The target is 7,8-dihydroneopterin aldolase from Bacteroidales: MKSYIFLDRICFFAHHGVGEQETLAGNEFTVSLRLQVNIAPAMQTDDVADTVSYADVYEAVKAEMEVPSKLLEHVGGRIVKRLFGDFPQIENIELKLSKRNPPMGADIEAAGIEICISREATAIAT

The starting binder is a 114-residue nanobody (VHH): QVQLVESGGGLVQAEGSLRLSCLVSGDLLSTYPTGWYRQAPGKQREFVARIFPTGNTQYADSVRGRFTISKDNSKKTLYLQMGSLQPEDTAVYYCRLNAGGGYWGQGTQVTVSS

The site on the target is mostly helical. A55, D56, E59, A63 and E64 form one acidic stretch, and K81, R82, G85 and D86 form a second of mixed charge. Loop residues A49, T51, S53, F87, P88 and Q89 complete the surface. Both chains are numbered sequentially, with no antibody numbering scheme.

All structures and binding outcomes here are computed estimates, and none has been measured. Each candidate is compared with the parent sequence, meaning the best design up to that point. The first parent is the starting nanobody, which the prediction cannot place reliably on the target.

## Candidate 1: P33->S

Were the binder to take on P33->S in CDR1, the predicted result would be better binding. The nanobody now settles into a defined position, with S33 hydrogen bonding to target D86. Serine offers the carboxylate a hydroxyl that proline lacks, and removing the proline ring may also let the backbone adjust. S33 is carried forward.

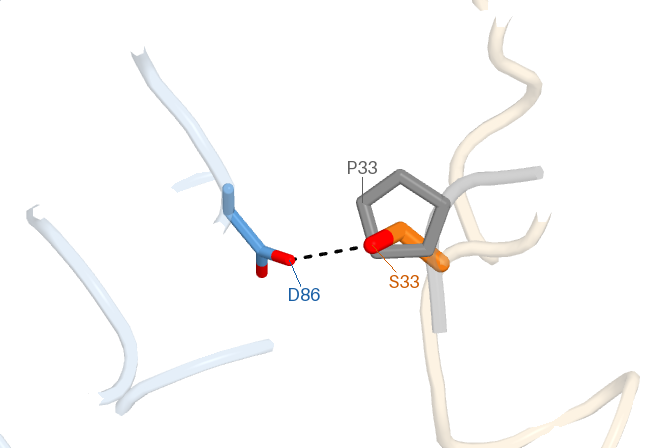
P33->S beside target D86, with the old side chain in gray, the new one in orange and the target in blue. Only one of the repeated predictions is pictured each time, with dashes for its possible hydrogen bonds; a bond that most other predictions lack is treated as absent in the text.

## Candidate 2: F52->Y

Carrying F52->Y in CDR2, the binder is expected to attach far less firmly. In the parent sequence, F52 lies against target D56, D86 and F87, spanning both helical stretches. With tyrosine, no reliable complex emerges. The added hydroxyl may be hard to accommodate in this particular parent, though the contacts do not show why. F52 stays.

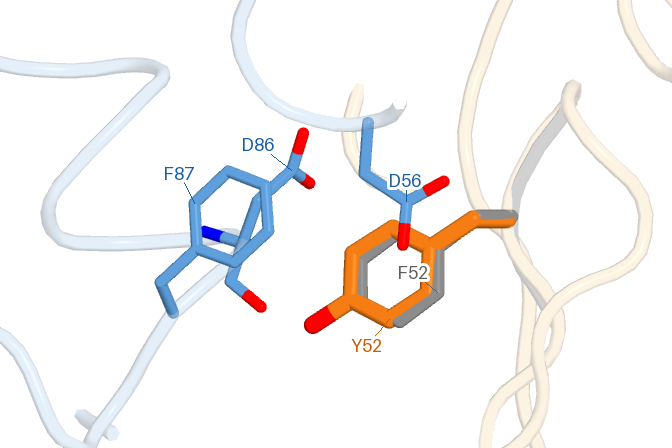
F52->Y overlaid on the parent's pose, with target D56, D86 and F87.

## Candidate 3: T31->V/T54->S/G101->R

The T31->V/T54->S/G101->R variant is predicted to leave the binder much less able to bind. In the parent, the backbone of T31 in CDR1 hydrogen bonds to target R82, T54 in CDR2 bonds to and rests against target D56, and G101 in CDR3 grazes target K81. The variant has no dependable placement. Arginine near a lysine could be repelled, and serine offers less packing surface than threonine, but these effects are not separated here. None of the three is kept.

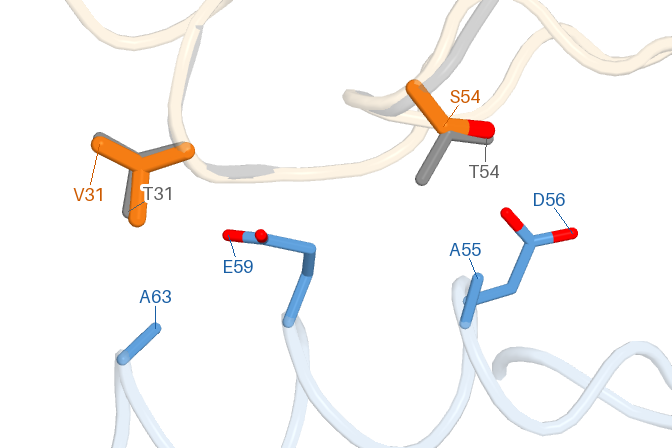
T54->S and T31->V overlaid on the parent's pose, with target A55, D56, E59 and A63.

## Candidate 4: G101->A

The G101->A change seems to hurt predicted binding. Glycine at this CDR3 position only brushes target K81, yet with alanine the binder's position becomes uncertain. A methyl group offers nothing to a lysine's charge, but such a faint original contact does not explain the loss. The parent sequence is unchanged.

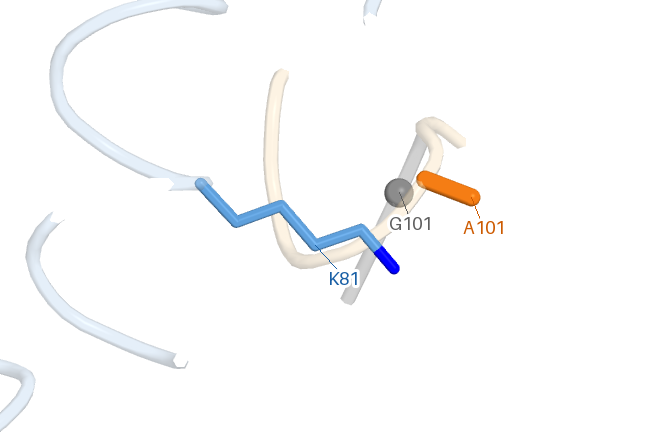
G101->A overlaid on the parent's pose, beside target K81.

## Candidate 5: S33->E/R50->K/F52->H

With S33->E/R50->K/F52->H on the binder, computed affinity falls far below that of the parent sequence. The substitutions alter S33, which bonds to target D86, R50 in CDR2, which leans on target P88, and F52, which covers target D56, D86 and F87. No convincing complex remains. Glutamate facing aspartate is a plausible liability, though the shorter lysine and more polar histidine may contribute. All three are dropped.

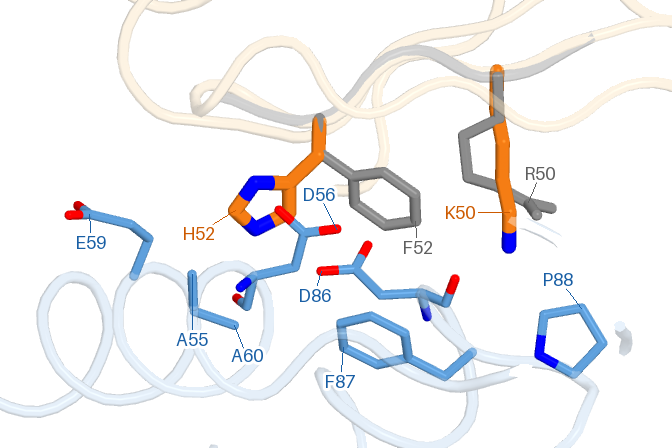
F52->H and R50->K overlaid on the parent's pose, with target residues including D56, D86, F87 and P88.

## Candidate 6: F52->S

Were the binder to take on F52->S, the predicted result would be a large loss of binding. Serine is probably too small and polar to replace the ring's packing against target D56, D86 and F87, and the nanobody no longer finds a clear seat. The parent keeps F52.

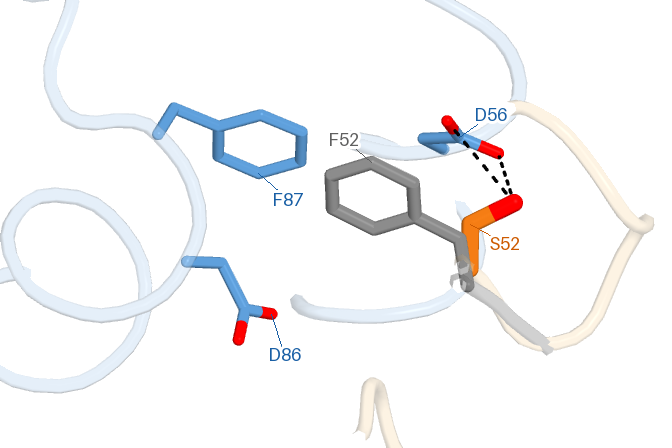
F52->S with target D56, D86 and F87.

## Candidate 7: R50->Y/T54->R/N98->T

Carrying R50->Y/T54->R/N98->T, the binder is modelled as attaching much less firmly. In the parent, R50 meets target P88 and T54 bonds to target D56, while N98 in CDR3 sits against target G85 and hydrogen bonds to target D86. The variant cannot be placed with confidence. Arginine might look suited to an acidic patch, but it is far longer than threonine, and T98 may lack asparagine's reach. No single substitution can be blamed, and none is retained.

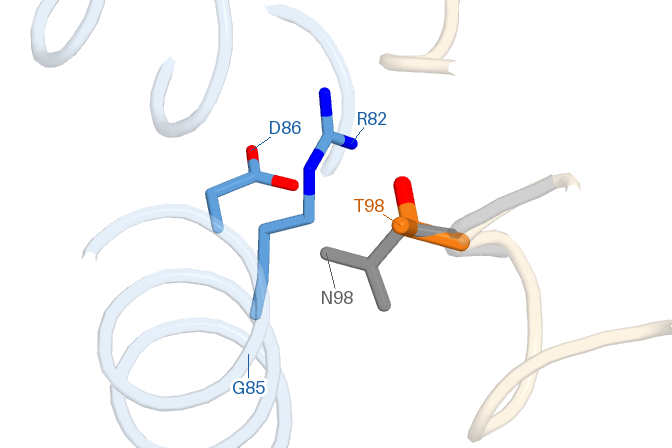
N98->T overlaid on the parent's pose, with target R82, G85 and D86.

## Candidate 8: G101->D

The G101->D variant is predicted to leave the binder better able to bind. A glancing contact with target K81 becomes a salt bridge. Since alanine at this position is unfavorable, the gain probably comes from the complementary charge and not merely from having a side chain. D101 joins S33 in the parent sequence.

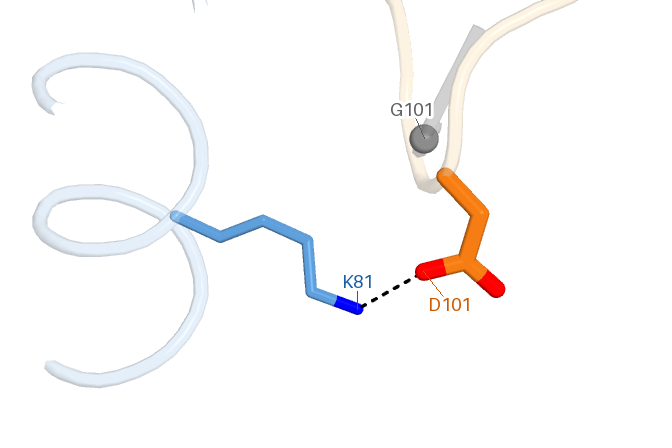
G101->D beside target K81.

## Candidate 9: N56->S

The N56->S change in CDR2 seems to weaken modelled binding. Binder N56 both hydrogen bonds to target D56 and packs against it, whereas the shorter serine keeps only the bond. Binder N98 gains a hydrogen bond to the backbone of target R82, but this apparently does not make up for the lost packing. N56 is retained.

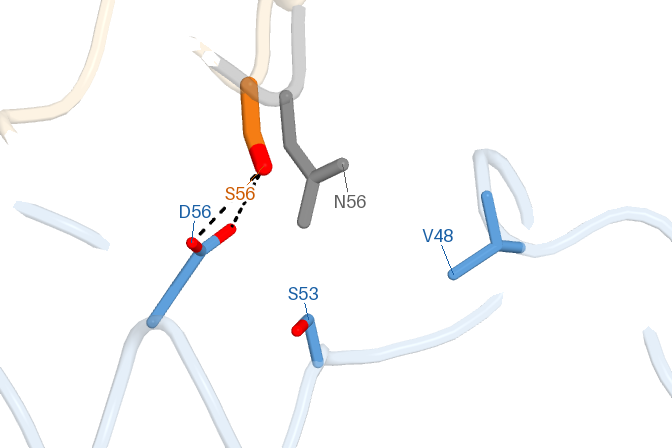
Binder N56->S with target V48, S53 and D56.

## Candidate 10: S33->E

With S33->E on the binder, predicted affinity decreases relative to the parent sequence. Glutamate still touches target D86, but it replaces a hydrogen bond with two negative charges in close proximity. Repulsion is the likely cost, which also supports suspecting E33 in candidate 5. S33 stays.

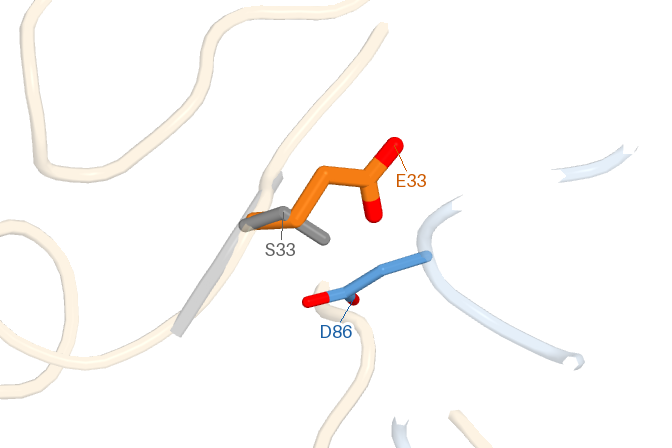
S33->E beside target D86.

## Candidate 11: T54->S

Were the binder to take on T54->S alone, the expected result would be a large loss of binding. Serine preserves the hydrogen bond to target D56 but loses the packing against it. Binder N98 again picks up the backbone of target R82 without rescuing the design. Threonine's extra methyl group probably fills space and helps orient the hydroxyl, so even this conservative substitution is costly. It may also account for some of the loss in candidate 3. T54 is kept.

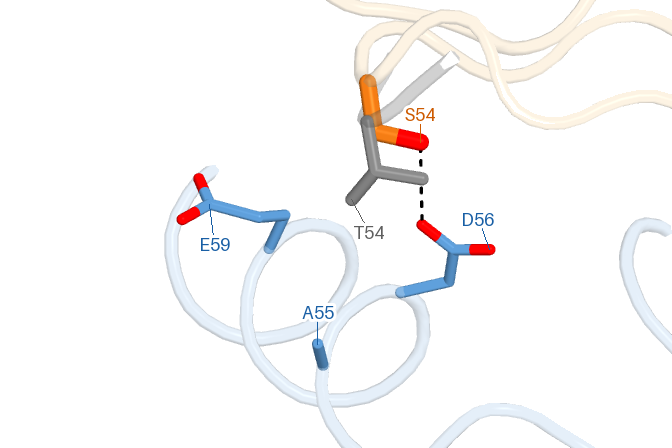
T54->S with target A55, D56 and E59.

## Candidate 12: T31->E

Carrying T31->E, the binder is predicted to hold on far less firmly. T31 bonds to target R82 through its backbone, which glutamate could in principle also do, yet the variant has no settled position. That contact alone does not explain the result, although an added negative charge near the target's acidic stretch is a possible cause. T31 remains.

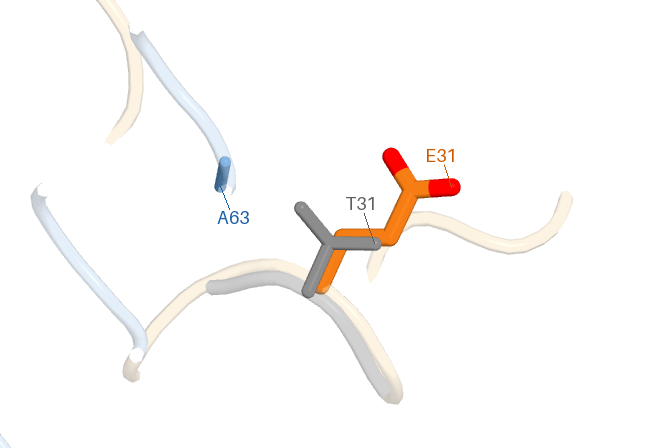
T31->E beside target A63.

## Candidate 13: F52->L

The F52->L variant is computed to leave the binder better able to bind. Leucine meets target D56, D86 and F87 just as phenylalanine does, so this packing does not require an aromatic ring. Binder Q58 in CDR2 also gains a hydrogen bond to the backbone of target D86, perhaps because the smaller side chain lets the loop sit differently. L52 is carried forward with S33 and D101.

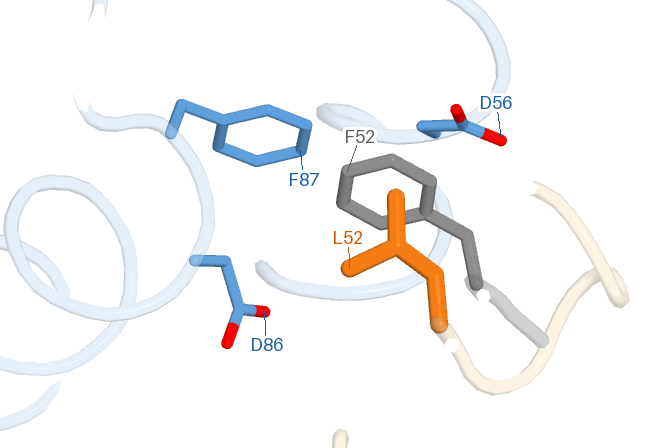
F52->L with target D56, D86 and F87.

## Candidate 14: S33->T/L52->Y/A99->Y

The S33->T/L52->Y/A99->Y change seems to help predicted binding. T33 keeps the hydrogen bond to target D86 and adds packing against it. Y52 maintains the contacts with target D56, D86 and F87 and bonds to the D86 backbone, while binder Q58 loses its own bond to that backbone. Binder R50 regains contact with target P88. Position 99 in CDR3 has no consistent target contact as either alanine or tyrosine.

Tyrosine at 52 is strongly unfavorable in candidate 2, so its effect appears to depend on the surrounding sequence, which here differs at 33, 99 and 101. The credit cannot be assigned to one substitution, and all three enter the parent sequence.

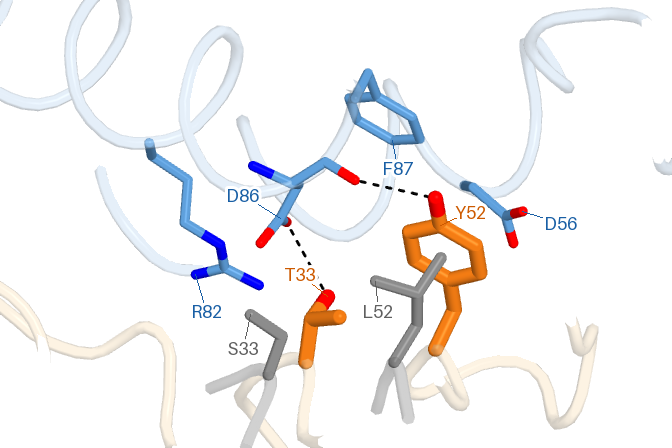
L52->Y and S33->T with target D56, R82, D86 and F87.

## Candidate 15: T33->K/P53->F/D101->Y

With T33->K/P53->F/D101->Y on the binder, computed affinity drops sharply. The variant gives up the hydroxyl that bonds to target D86 and the carboxylate that pairs with target K81. It also puts a bulky ring in CDR2 where P53 only skims target R82. Although lysine could in principle pair with target D86, no reliable complex forms, and any of the three substitutions could be responsible. The parent sequence stands.

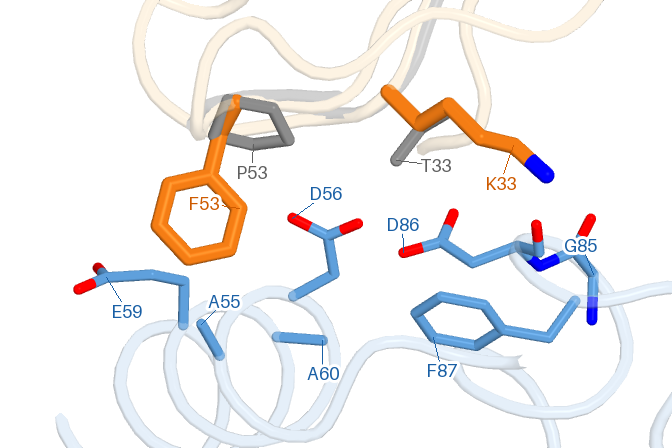
T33->K and P53->F overlaid on the parent's pose, with target residues including D56, E59, D86 and F87.

## Candidate 16: T54->N

Were the binder to take on T54->N, the prediction would be much weaker binding. Threonine both bonds to and nestles against target D56, while the asparagine variant has no well-defined placement. Asparagine can donate hydrogen bonds too, so this result, like that for serine, suggests that threonine's compact branched shape matters. T54 stays.

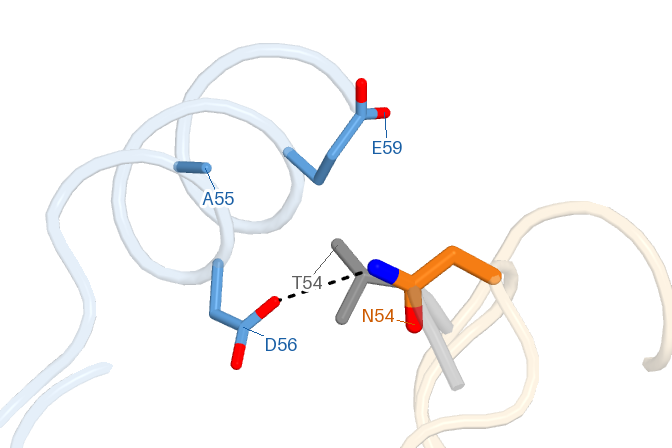
T54->N with target A55, D56 and E59.

## Candidate 17: Y52->V/T54->E/G100->T

Carrying Y52->V/T54->E/G100->T, the binder is expected to attach much more loosely. Its position on the target becomes unclear, and each substitution offers a possible reason. Valine lacks tyrosine's reach across target D56, D86 and F87 and its hydroxyl for the backbone bond. Glutamate at 54 would face the like charge of target D56. Threonine may restrict CDR3 where G100 lightly touches target K81. None is adopted.

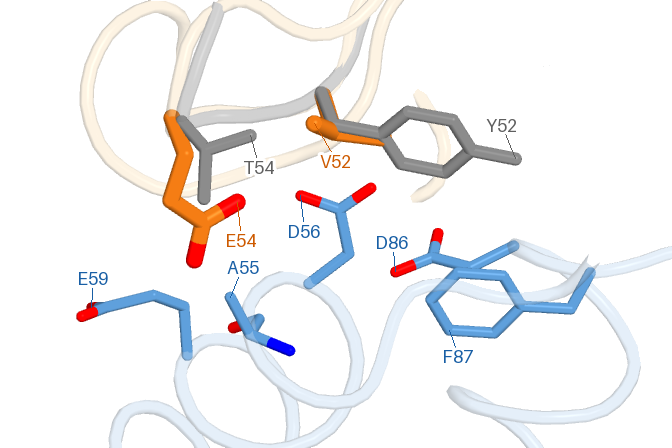
T54->E and Y52->V overlaid on the parent's pose, with target A55, D56, E59, D86 and F87.

## Candidate 18: Y52->H/N56->T/N98->D

The Y52->H/N56->T/N98->D variant is predicted to leave the binder far less able to bind. In the parent, N98 rests on target G85 and hydrogen bonds to target D86 and the backbone of target R82. Aspartate removes the donor amide and brings a negative charge toward D86. The other substitutions may disturb the packing of binder Y52 and the hold of binder N56 on target D56. With no trustworthy complex and three simultaneous changes, the cause stays unresolved. The parent sequence is kept.

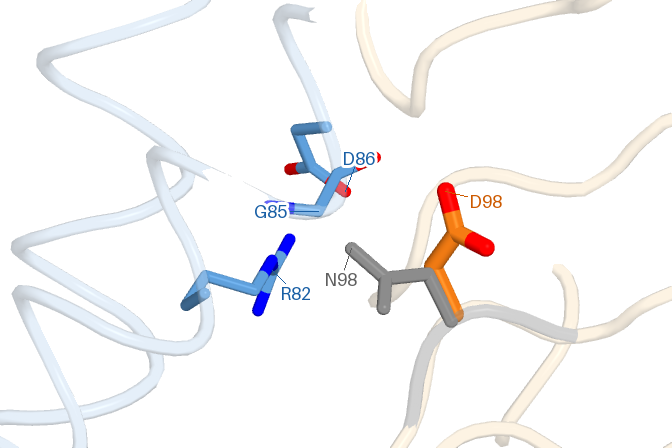
N98->D overlaid on the parent's pose, with target R82, G85 and D86.

## The resulting design

The best design overall is candidate 14: QVQLVESGGGLVQAEGSLRLSCLVSGDLLSTYTTGWYRQAPGKQREFVARIYPTGNTQYADSVRGRFTISKDNSKKTLYLQMGSLQPEDTAVYYCRLNYGDGYWGQGTQVTVSS

It differs from the start by P33->T/F52->Y/A99->Y/G101->D. Its predicted binding is far better than that of the starting nanobody, although confidence in the modelled interface is only moderate.

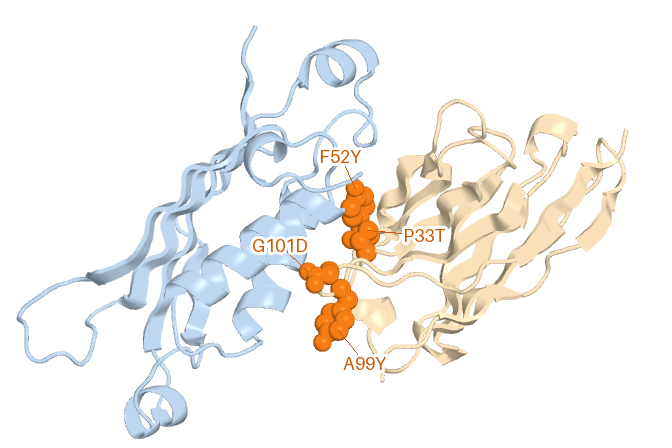
The whole final complex, with the target in pale blue, the binder in pale orange and the side chains that differ from the start as orange spheres.

## What this target wants

The predictions favor neutral hydrogen bond donors that also fit closely around the target's two aspartates, D56 and D86. Target D86 is served by a small hydroxyl residue at binder position 33, serine or threonine, and by binder N98. Target D56 is served by binder T54 and N56, where serine keeps the hydrogen bond but loses packing and predicted affinity. Between the aspartates, binder position 52 needs a sizeable, largely hydrophobic side chain that reaches target F87. Leucine is favored over phenylalanine, and tyrosine is favored only in the company of T33, Y99 and D101.

The one added charge that the predictions reward is aspartate at binder position 101, opposite target K81. Supporting contacts come from the binder's T31 backbone and Y32 at target R82, binder R50 at target P88, and binder Q58 at the backbone of target A49.

The predictions argue against glutamate at binder positions 31 and 33, a small polar residue at 52, alanine at 101, and even conservative replacements for T54. On this surface they favor keeping each hydrogen bond together with the packing around it.